# A nanobody on a mixed helix-and-strand surface of a Fic family protein

The target is a Fic family protein from a candidate division NC10 bacterium, and the sequence here may be one domain of it. The binder is a nanobody. The site it faces is chemically mixed: a helix shows greasy side chains interleaved with polar and acidic ones, next to the edge of a short strand. A binder must bury the greasy part without leaving the polar groups unpaired.

Target sequence: MNEYTLYKEYRIHTAQLRSALWVSTIVRAGERTAMTNDSLTPAVTRVPGEYLAEVEALQAAMQYINHLDGTH

Starting nanobody: QVQLQESGGGLVQAGGSLRLSCAASGSIASYYSPGWYRQAPGKQREFVAISHFGDTAYAGSVKGRFTISRDNAKNTVYLQMNSLEPEDTAVYYCNVYRPGVNYWGQGTQVTVSA

A model of the two together, with the target as the first chain:
């Protein structure tokens, strides 16, 4: 069961790949996912990078979100 | 090397509050990202809260009820837990992380009775 993390206006999900590396994805809080509606905009964004620990993938997502605030 | 010691756990009735503390024996200043995790019997350890360079993030299940904070003068990280529910029952672990360094405390039991 995936838990999510709330950060600013986003939900962050982490997942471990078969390689044992960790990744994260983000979706704007309150937006529908692609599974629930074929919206005109993508619901989920993959944060770049793969990490040895879950906390690193979480931190990368937070930094990615902070960058979005600074540029659009 | 950093040693972490959690305290403040215990038995509390649903709707109650607890404040967990995590005291570090070494410097964990701005180079560490303190966080809290929890593990209930038979379940995987799950993320609760993190403080990363002044930004905070929370698991969805605890947002609005739990608050992470820190006192740099005391080298201590806190988790204020309000509106506790039986589902919050778990061993709570303090964690500090930076690349190459991942330290965990021994845990403190929190039990929330109906």
């Amino acid at each position: 069961m995936n838990e999510y993390t709330l950060y600013k206006e986003y939900r962050i999900h982490t997942a471990q790949l078969r390689s044992a590396l960790w990744v994260s994805t983000i979706v704007r809080a309150g937006e529908r996912t692609a599974m629930t509606n074929d919206s005109l905009t993508p619901a989920v964004t993959r944060v770049p990078g793969e990490y040895l620990a879950e906390v690193e993938a979480l931190q990368a997502a937070m930094q990615y979100i902070n960058h979005l605030d600074g540029t659009h | 090397q950093v040693q972490l010691q959690e305290s403040g756990g215990g038995l509390v009735q649903a709707g109650g509050s607890l404040r967990l503390s995590c005291a570090a024996s070494g410097s964990i200043a701005s180079y560490y990202s303190p966080g809290w995790y929890r593990q209930a019997p038979g379940k995987q350890r799950e993320f609760v809260a993190i403080s990363h360079f002044g930004d905070t993030a929370y698991a969805g299940s605890v947002k609005g009820r739990f608050t992470i904070s820190r006192d740099n003068a005391k080298n201590t990280v806190y988790l204020q837990m309000n509106s506790l529910e039986p589902e919050d029952t778990a061993v709570y672990y303090c964690n500090v992380y930076r690349p190459g360094v991942n330290y965990w405390g021994q845990g403190t039991q929190v039990t929330v009775s109906a």

On the target, V55, L58 and M62 supply the greasy helix surface, while E56, Q59, Q63 and N66 supply the polar groups. T5, L6 and Y7 form the strand, and Y4 and A53 lie in loops. In the starting model, the binder's F47 and I50 cover L58, D55 hydrogen-bonds to Y7 and N66, and Y58 and G60 make backbone-to-backbone hydrogen bonds with L6 and Y4.

Structures and outcomes alike are computed: every effect below comes from a structure prediction model's view of the interface, and no experiment has confirmed any of them. Each variant is compared with the running best, the strongest predicted design up to that point.

## Y97->V

Y97 sits in CDR3, where it packs against the target's V55, E56 and Q59 and hydrogen-bonds to E56. This substitution puts a small, greasy valine there. The modelled interaction gets weaker, and the running best keeps Y97. The model does not place V97 reliably. Valine has neither the ring nor the hydroxyl of tyrosine, which probably accounts for the loss.

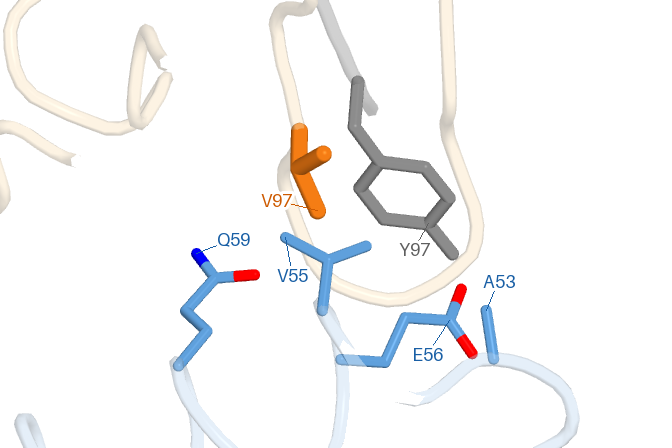
Close-up of Y97->V, with the old side chain in gray, the new one in orange and target residues A53, V55, E56 and Q59 in blue. Only one of the repeated predictions is pictured each time, with dashes for its possible hydrogen bonds; the discussion ignores those that don't recur across predictions.

## V101->A

V101 is also in CDR3, but it has no lasting contact with the target. Alanine shortens the side chain. Predicted affinity is essentially unchanged, and V101 stays. A101 makes no lasting contact either, so a neutral result is what one would expect.

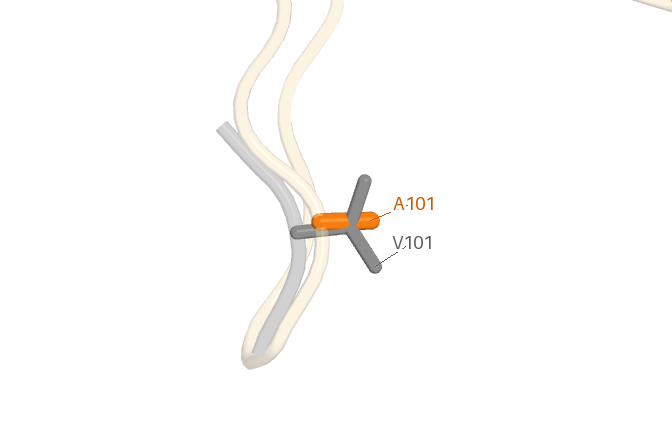
Close-up of V101->A, with no target residue near enough to be drawn.

## Y97->E

Back at Y97, with the same contacts to V55, E56 and Q59, the new side chain is an acid. Predicted affinity is lower, and the running best is unchanged. E97 has no dependable modelled position. A negative charge this close to the target's E56 is likely to be repelled.

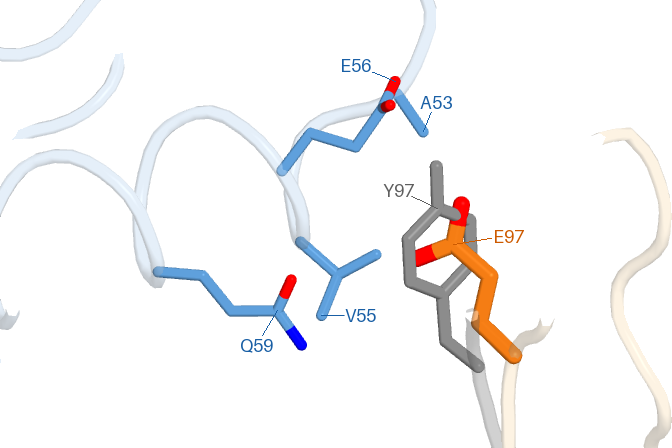
Close-up of Y97->E laid onto the earlier design's pose, with target residues A53, V55, E56 and Q59.

## H52->L

H52, in CDR2, packs on the target's Q59 and M62 and hydrogen-bonds to Q63. Leucine is similar in bulk but entirely nonpolar. The modelled interaction gets weaker, so H52 remains. The position of L52 is uncertain. Leucine's side chain cannot hydrogen-bond to Q63, a plausible cost in this design.

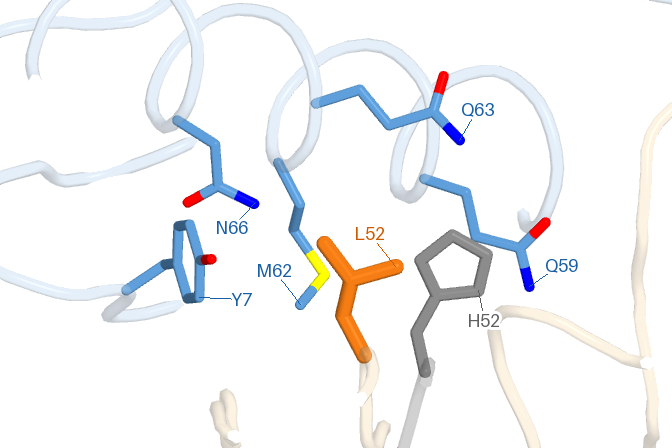
Close-up of H52->L, with target residues Y7, Q59, M62, Q63 and N66.

## N102->Y

N102, near the end of CDR3, has no lasting contact with the target. The substitution replaces a small polar side chain with a large aromatic one. Predicted affinity increases, and Y102 is carried forward. The new tyrosine packs on A53 and V55, and its side chain hydrogen-bonds to the backbone of V55. Y97 now packs on A53 as well. The likely gain is an aromatic ring covering surface that asparagine left open.

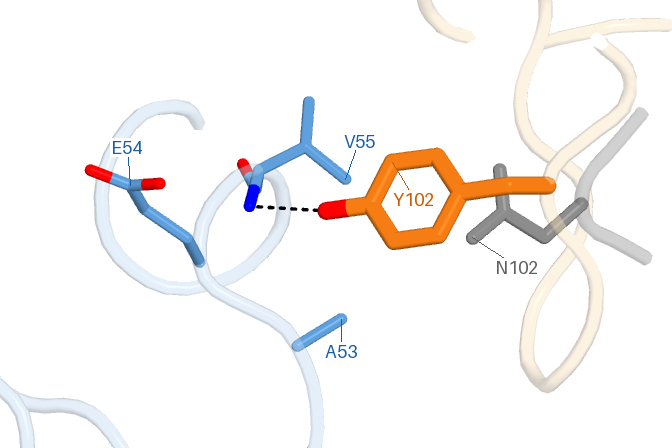
Close-up of N102->Y, with target residues A53, E54 and V55.

## H52->F

H52 still packs on Q59 and M62 and hydrogen-bonds to Q63. This time it becomes phenylalanine, a larger and nonpolar ring. Predicted affinity drops sharply, and H52 stays. The model gives F52 no settled position. As with leucine, the hydrogen bond to Q63 cannot be kept, though that alone does not explain why the fall is steeper.

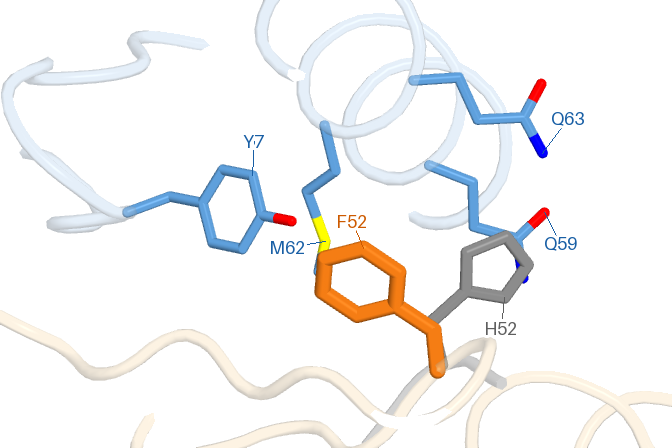
Close-up of H52->F laid onto the earlier design's pose, with target residues Y7, Q59, M62 and Q63.

## Y97->R

Y97 now packs on A53, V55 and E56 and keeps its hydrogen bond to E56. Arginine would bring a positive charge towards that acid. The modelled interaction gets much weaker, and Y97 stays. R97 is not placed with confidence. Opposite charge looks attractive on paper, but it apparently does not make up for losing the tyrosine ring.

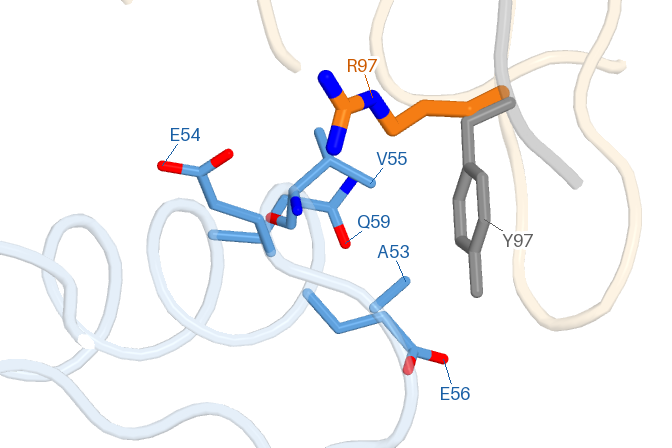
Close-up of Y97->R laid onto the earlier design's pose, with target residues A53, V55, E56, Q59 and E54.

## Y32->H/S33->T/Y58->M/Y102->R

Four positions change together. In CDR1, Y32 only grazes Q59, while S33 hydrogen-bonds to it. In CDR2, Y58 makes its backbone-to-backbone hydrogen bond with L6. In CDR3, Y102 packs on A53 and V55 and bonds to the backbone of V55. Predicted affinity is far lower, and none of the four is kept. No new side chain has a reliable position. Losing the Y102 ring may contribute, but the group cannot be split into separate effects.

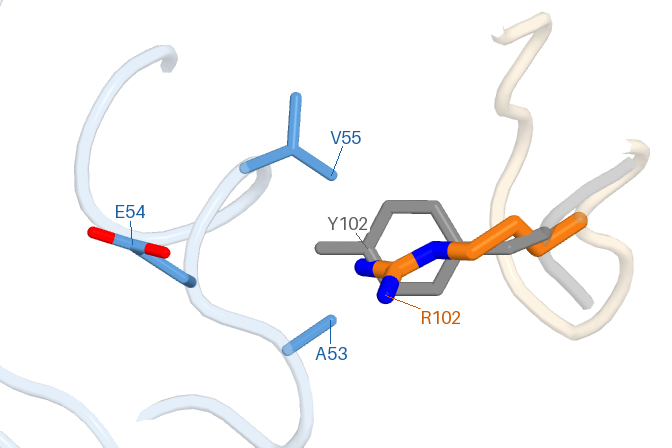
Close-up of the Y102->R part of this variant, with target residues A53, E54 and V55.

## Y32->Q/H52->F/P99->L/Y102->Q

Y32 grazes Q59, and P99 in CDR3 has a similarly slight contact with E56. H52 and Y102 have the fuller contacts already described, to Q59, M62 and Q63 and to A53 and V55. The modelled interaction gets much weaker, and the running best stands. All four new residues are poorly placed. H52->F was costly by itself in this same design, so it may account for part of the fall; the shares of the others are unknown.

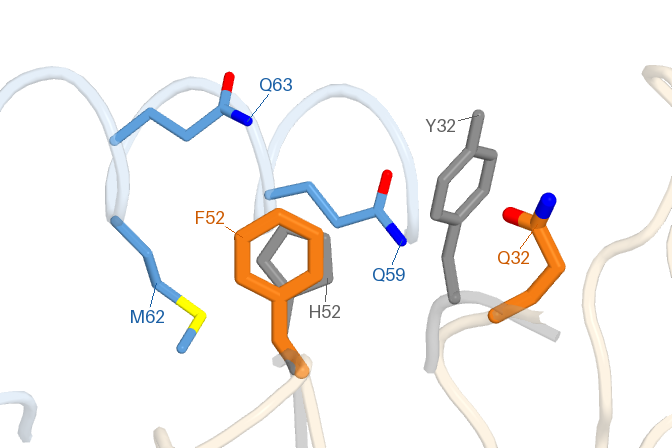
Close-up of the H52->F and Y32->Q parts of this variant, with target residues Q59, M62 and Q63.

## Y32->E

Y32, in CDR1, makes only a slight contact with Q59. Here it changes alone, from an aromatic residue to an acid. Predicted affinity is higher, and E32 joins Y102 in the running best. E32 has no lasting contact with the target, so the contacts do not explain the gain.

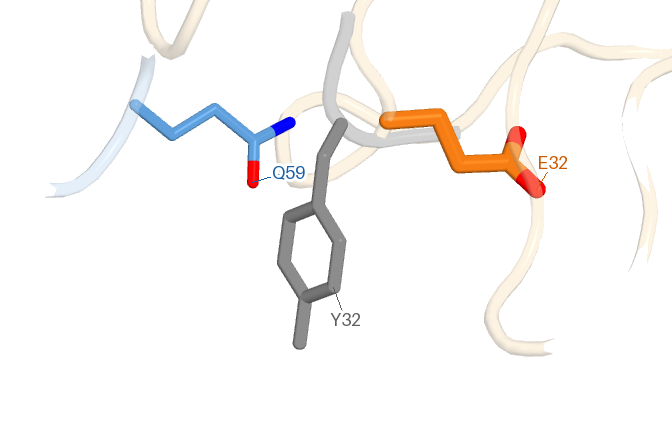
Close-up of Y32->E, with target residue Q59.

## S33->R/H52->I/D55->T/T56->S

S33 hydrogen-bonds to Q59, and in the current model H52 packs on Q59 alone. D55 hydrogen-bonds to Y7 and N66 and packs on Y7, while T56 grazes Y7 and M62. All four change at once. Predicted affinity falls heavily, and the original residues stay. None of the replacements is confidently placed. Threonine lacks the charge of D55, and arginine is far bulkier than S33; either could hurt, but the variant cannot say which does.

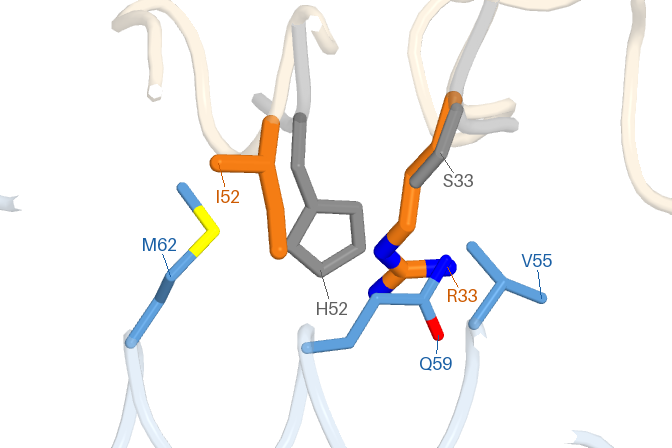
Close-up of the S33->R and H52->I parts of this variant laid onto the earlier design's pose, with target residues V55, Q59 and M62.

## I50->Y/D55->G/A57->V/Y102->R

I50 packs on L58 and M62, and A57 on Y7 and M62. D55 holds its hydrogen bonds to Y7 and N66, and Y102 covers A53 and V55. The modelled interaction becomes much weaker, and nothing is carried forward. The new side chains lack dependable positions. Glycine has no side chain to replace D55's bonds, a likely contributor, but again the effects are entangled.

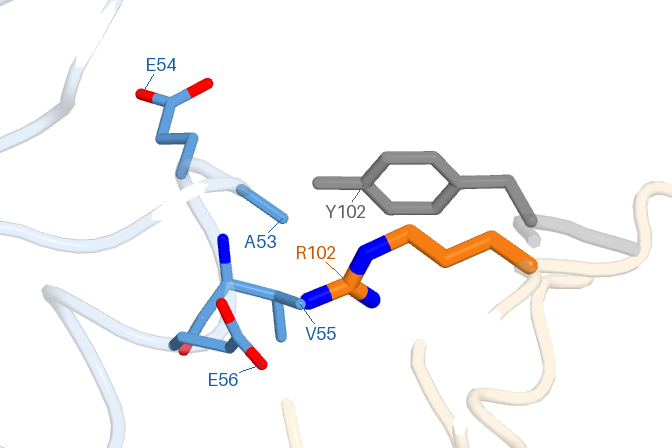
Close-up of the Y102->R part of this variant laid onto the earlier design's pose, with target residues A53, E54, V55 and E56.

## Y97->F

Y97 packs on A53, V55 and E56 and hydrogen-bonds to E56. Phenylalanine keeps the ring and removes only the hydroxyl. Predicted affinity decreases, and Y97 stays. F97 still packs on the same three residues, but the hydrogen bond to E56 is gone. That makes the lost hydroxyl the probable cause.

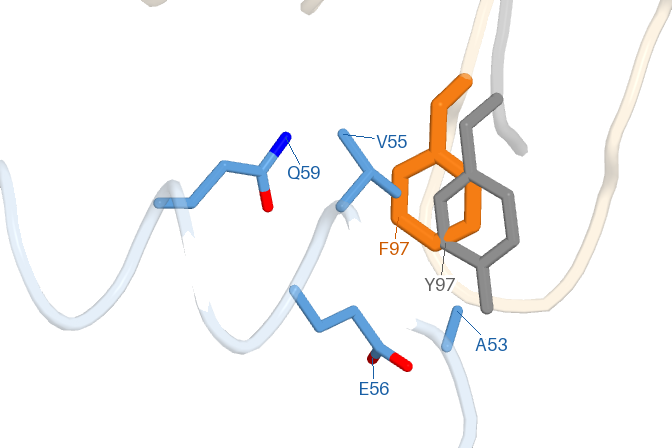
Close-up of Y97->F, with target residues A53, V55, E56 and Q59.

## F53->Q

F53, in CDR2, has no lasting contact with the target. Glutamine replaces its greasy ring with a polar chain. The modelled interaction is about as strong as before, and F53 stays. Q53 only grazes Q63, which fits so small an effect.

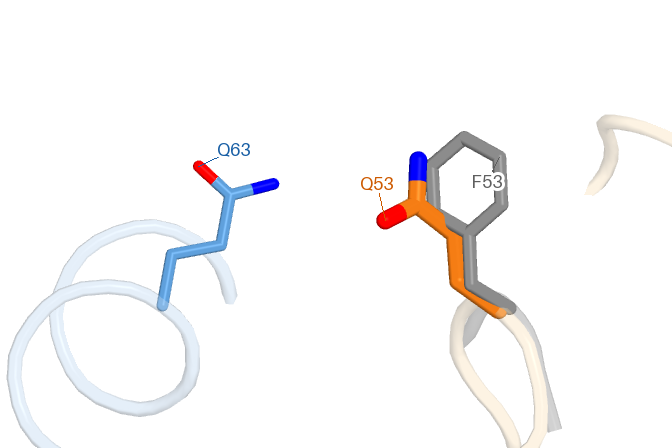
Close-up of F53->Q, with target residue Q63.

## Y102->E

Y102 packs on A53 and V55, and its side chain hydrogen-bonds to the backbone of V55. Glutamate changes this position alone. Predicted affinity is much lower, and Y102 stays. E102 has no settled position. The acid cannot offer the ring's packing, which is probably a large part of the loss.

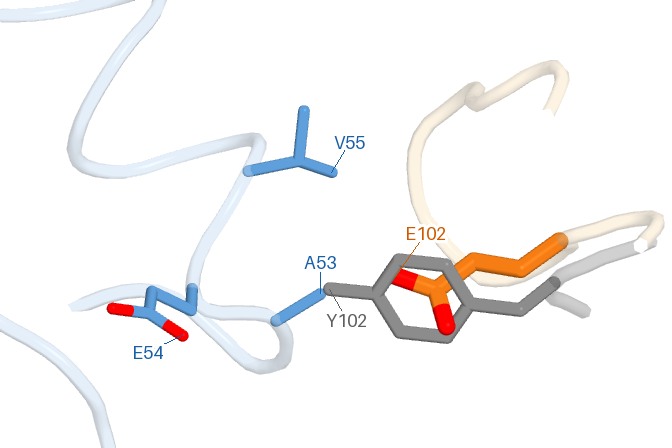
Close-up of Y102->E laid onto the earlier design's pose, with target residues A53, E54 and V55.

## P34->V/H52->F/F53->Q/Y58->V

P34 in CDR1 and F53 in CDR2 have no lasting contact with the target. H52 packs on Q59, and Y58 makes its backbone-to-backbone hydrogen bond with L6. The modelled interaction gets stronger, and all four substitutions are carried forward. F52 now packs on Q59, M62 and Q63, Q53 hydrogen-bonds to Q63, and V58 keeps the backbone bond. Perhaps the ring at 52 and the polar chain at 53 work as a pair, since neither helped alone in earlier designs. The variant does not isolate that, nor the roles of V34 and V58.

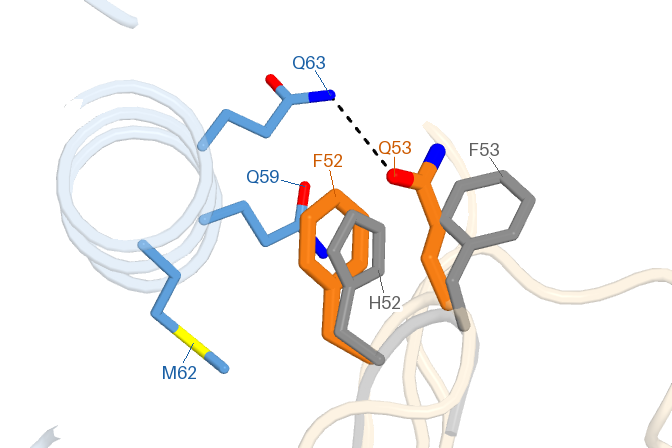
Close-up of the H52->F and F53->Q parts of this variant, with target residues Q59, M62 and Q63.

## The best design

This variant is the overall best. It carries Y32->E, P34->V, H52->F, F53->Q, Y58->V and N102->Y, and its predicted affinity is far higher than the start's, with moderate confidence in the modelled interface.

Final nanobody: QVQLQESGGGLVQAGGSLRLSCAASGSIASYESVGWYRQAPGKQREFVAISFQGDTAVAGSVKGRFTISRDNAKNTVYLQMNSLEPEDTAVYYCNVYRPGVYYWGQGTQVTVSA

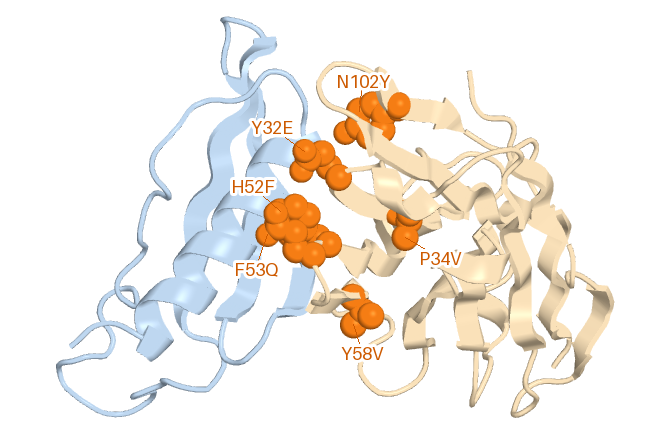
The whole final complex, with the target in pale blue, the binder in pale orange and the side chains that differ from the start as orange spheres.

## What this target wants from a binder

The predictions favor two tyrosines in CDR3. At 97, the ring covers A53, V55 and E56 and the hydroxyl matters too: valine, glutamate, arginine and even phenylalanine all do worse. At 102, a tyrosine covering A53 and V55 beats asparagine and glutamate in single changes; arginine and glutamine appear only in groups that fail.

CDR2 depends more on context. Phenylalanine at 52 is predicted to hurt by itself but sits in the best design beside Q53, so the two are best considered together. I50 and A57 offer small greasy contacts to the helix and Y7, and D55 offers an acid to Y7 and N66. The predictions favor keeping all three, with some doubt, because they change only within groups. The same caution covers S33, which bonds to Q59. F47, G60 and K63 also touch the target but are never varied.

Away from direct contact, glutamate at 32 is favored for reasons the contacts do not show, and trimming 101 makes little difference. What the predictions most clearly advise against is giving up the aromatic rings at 97 and 102, even for a charge that seems to suit a neighboring acid.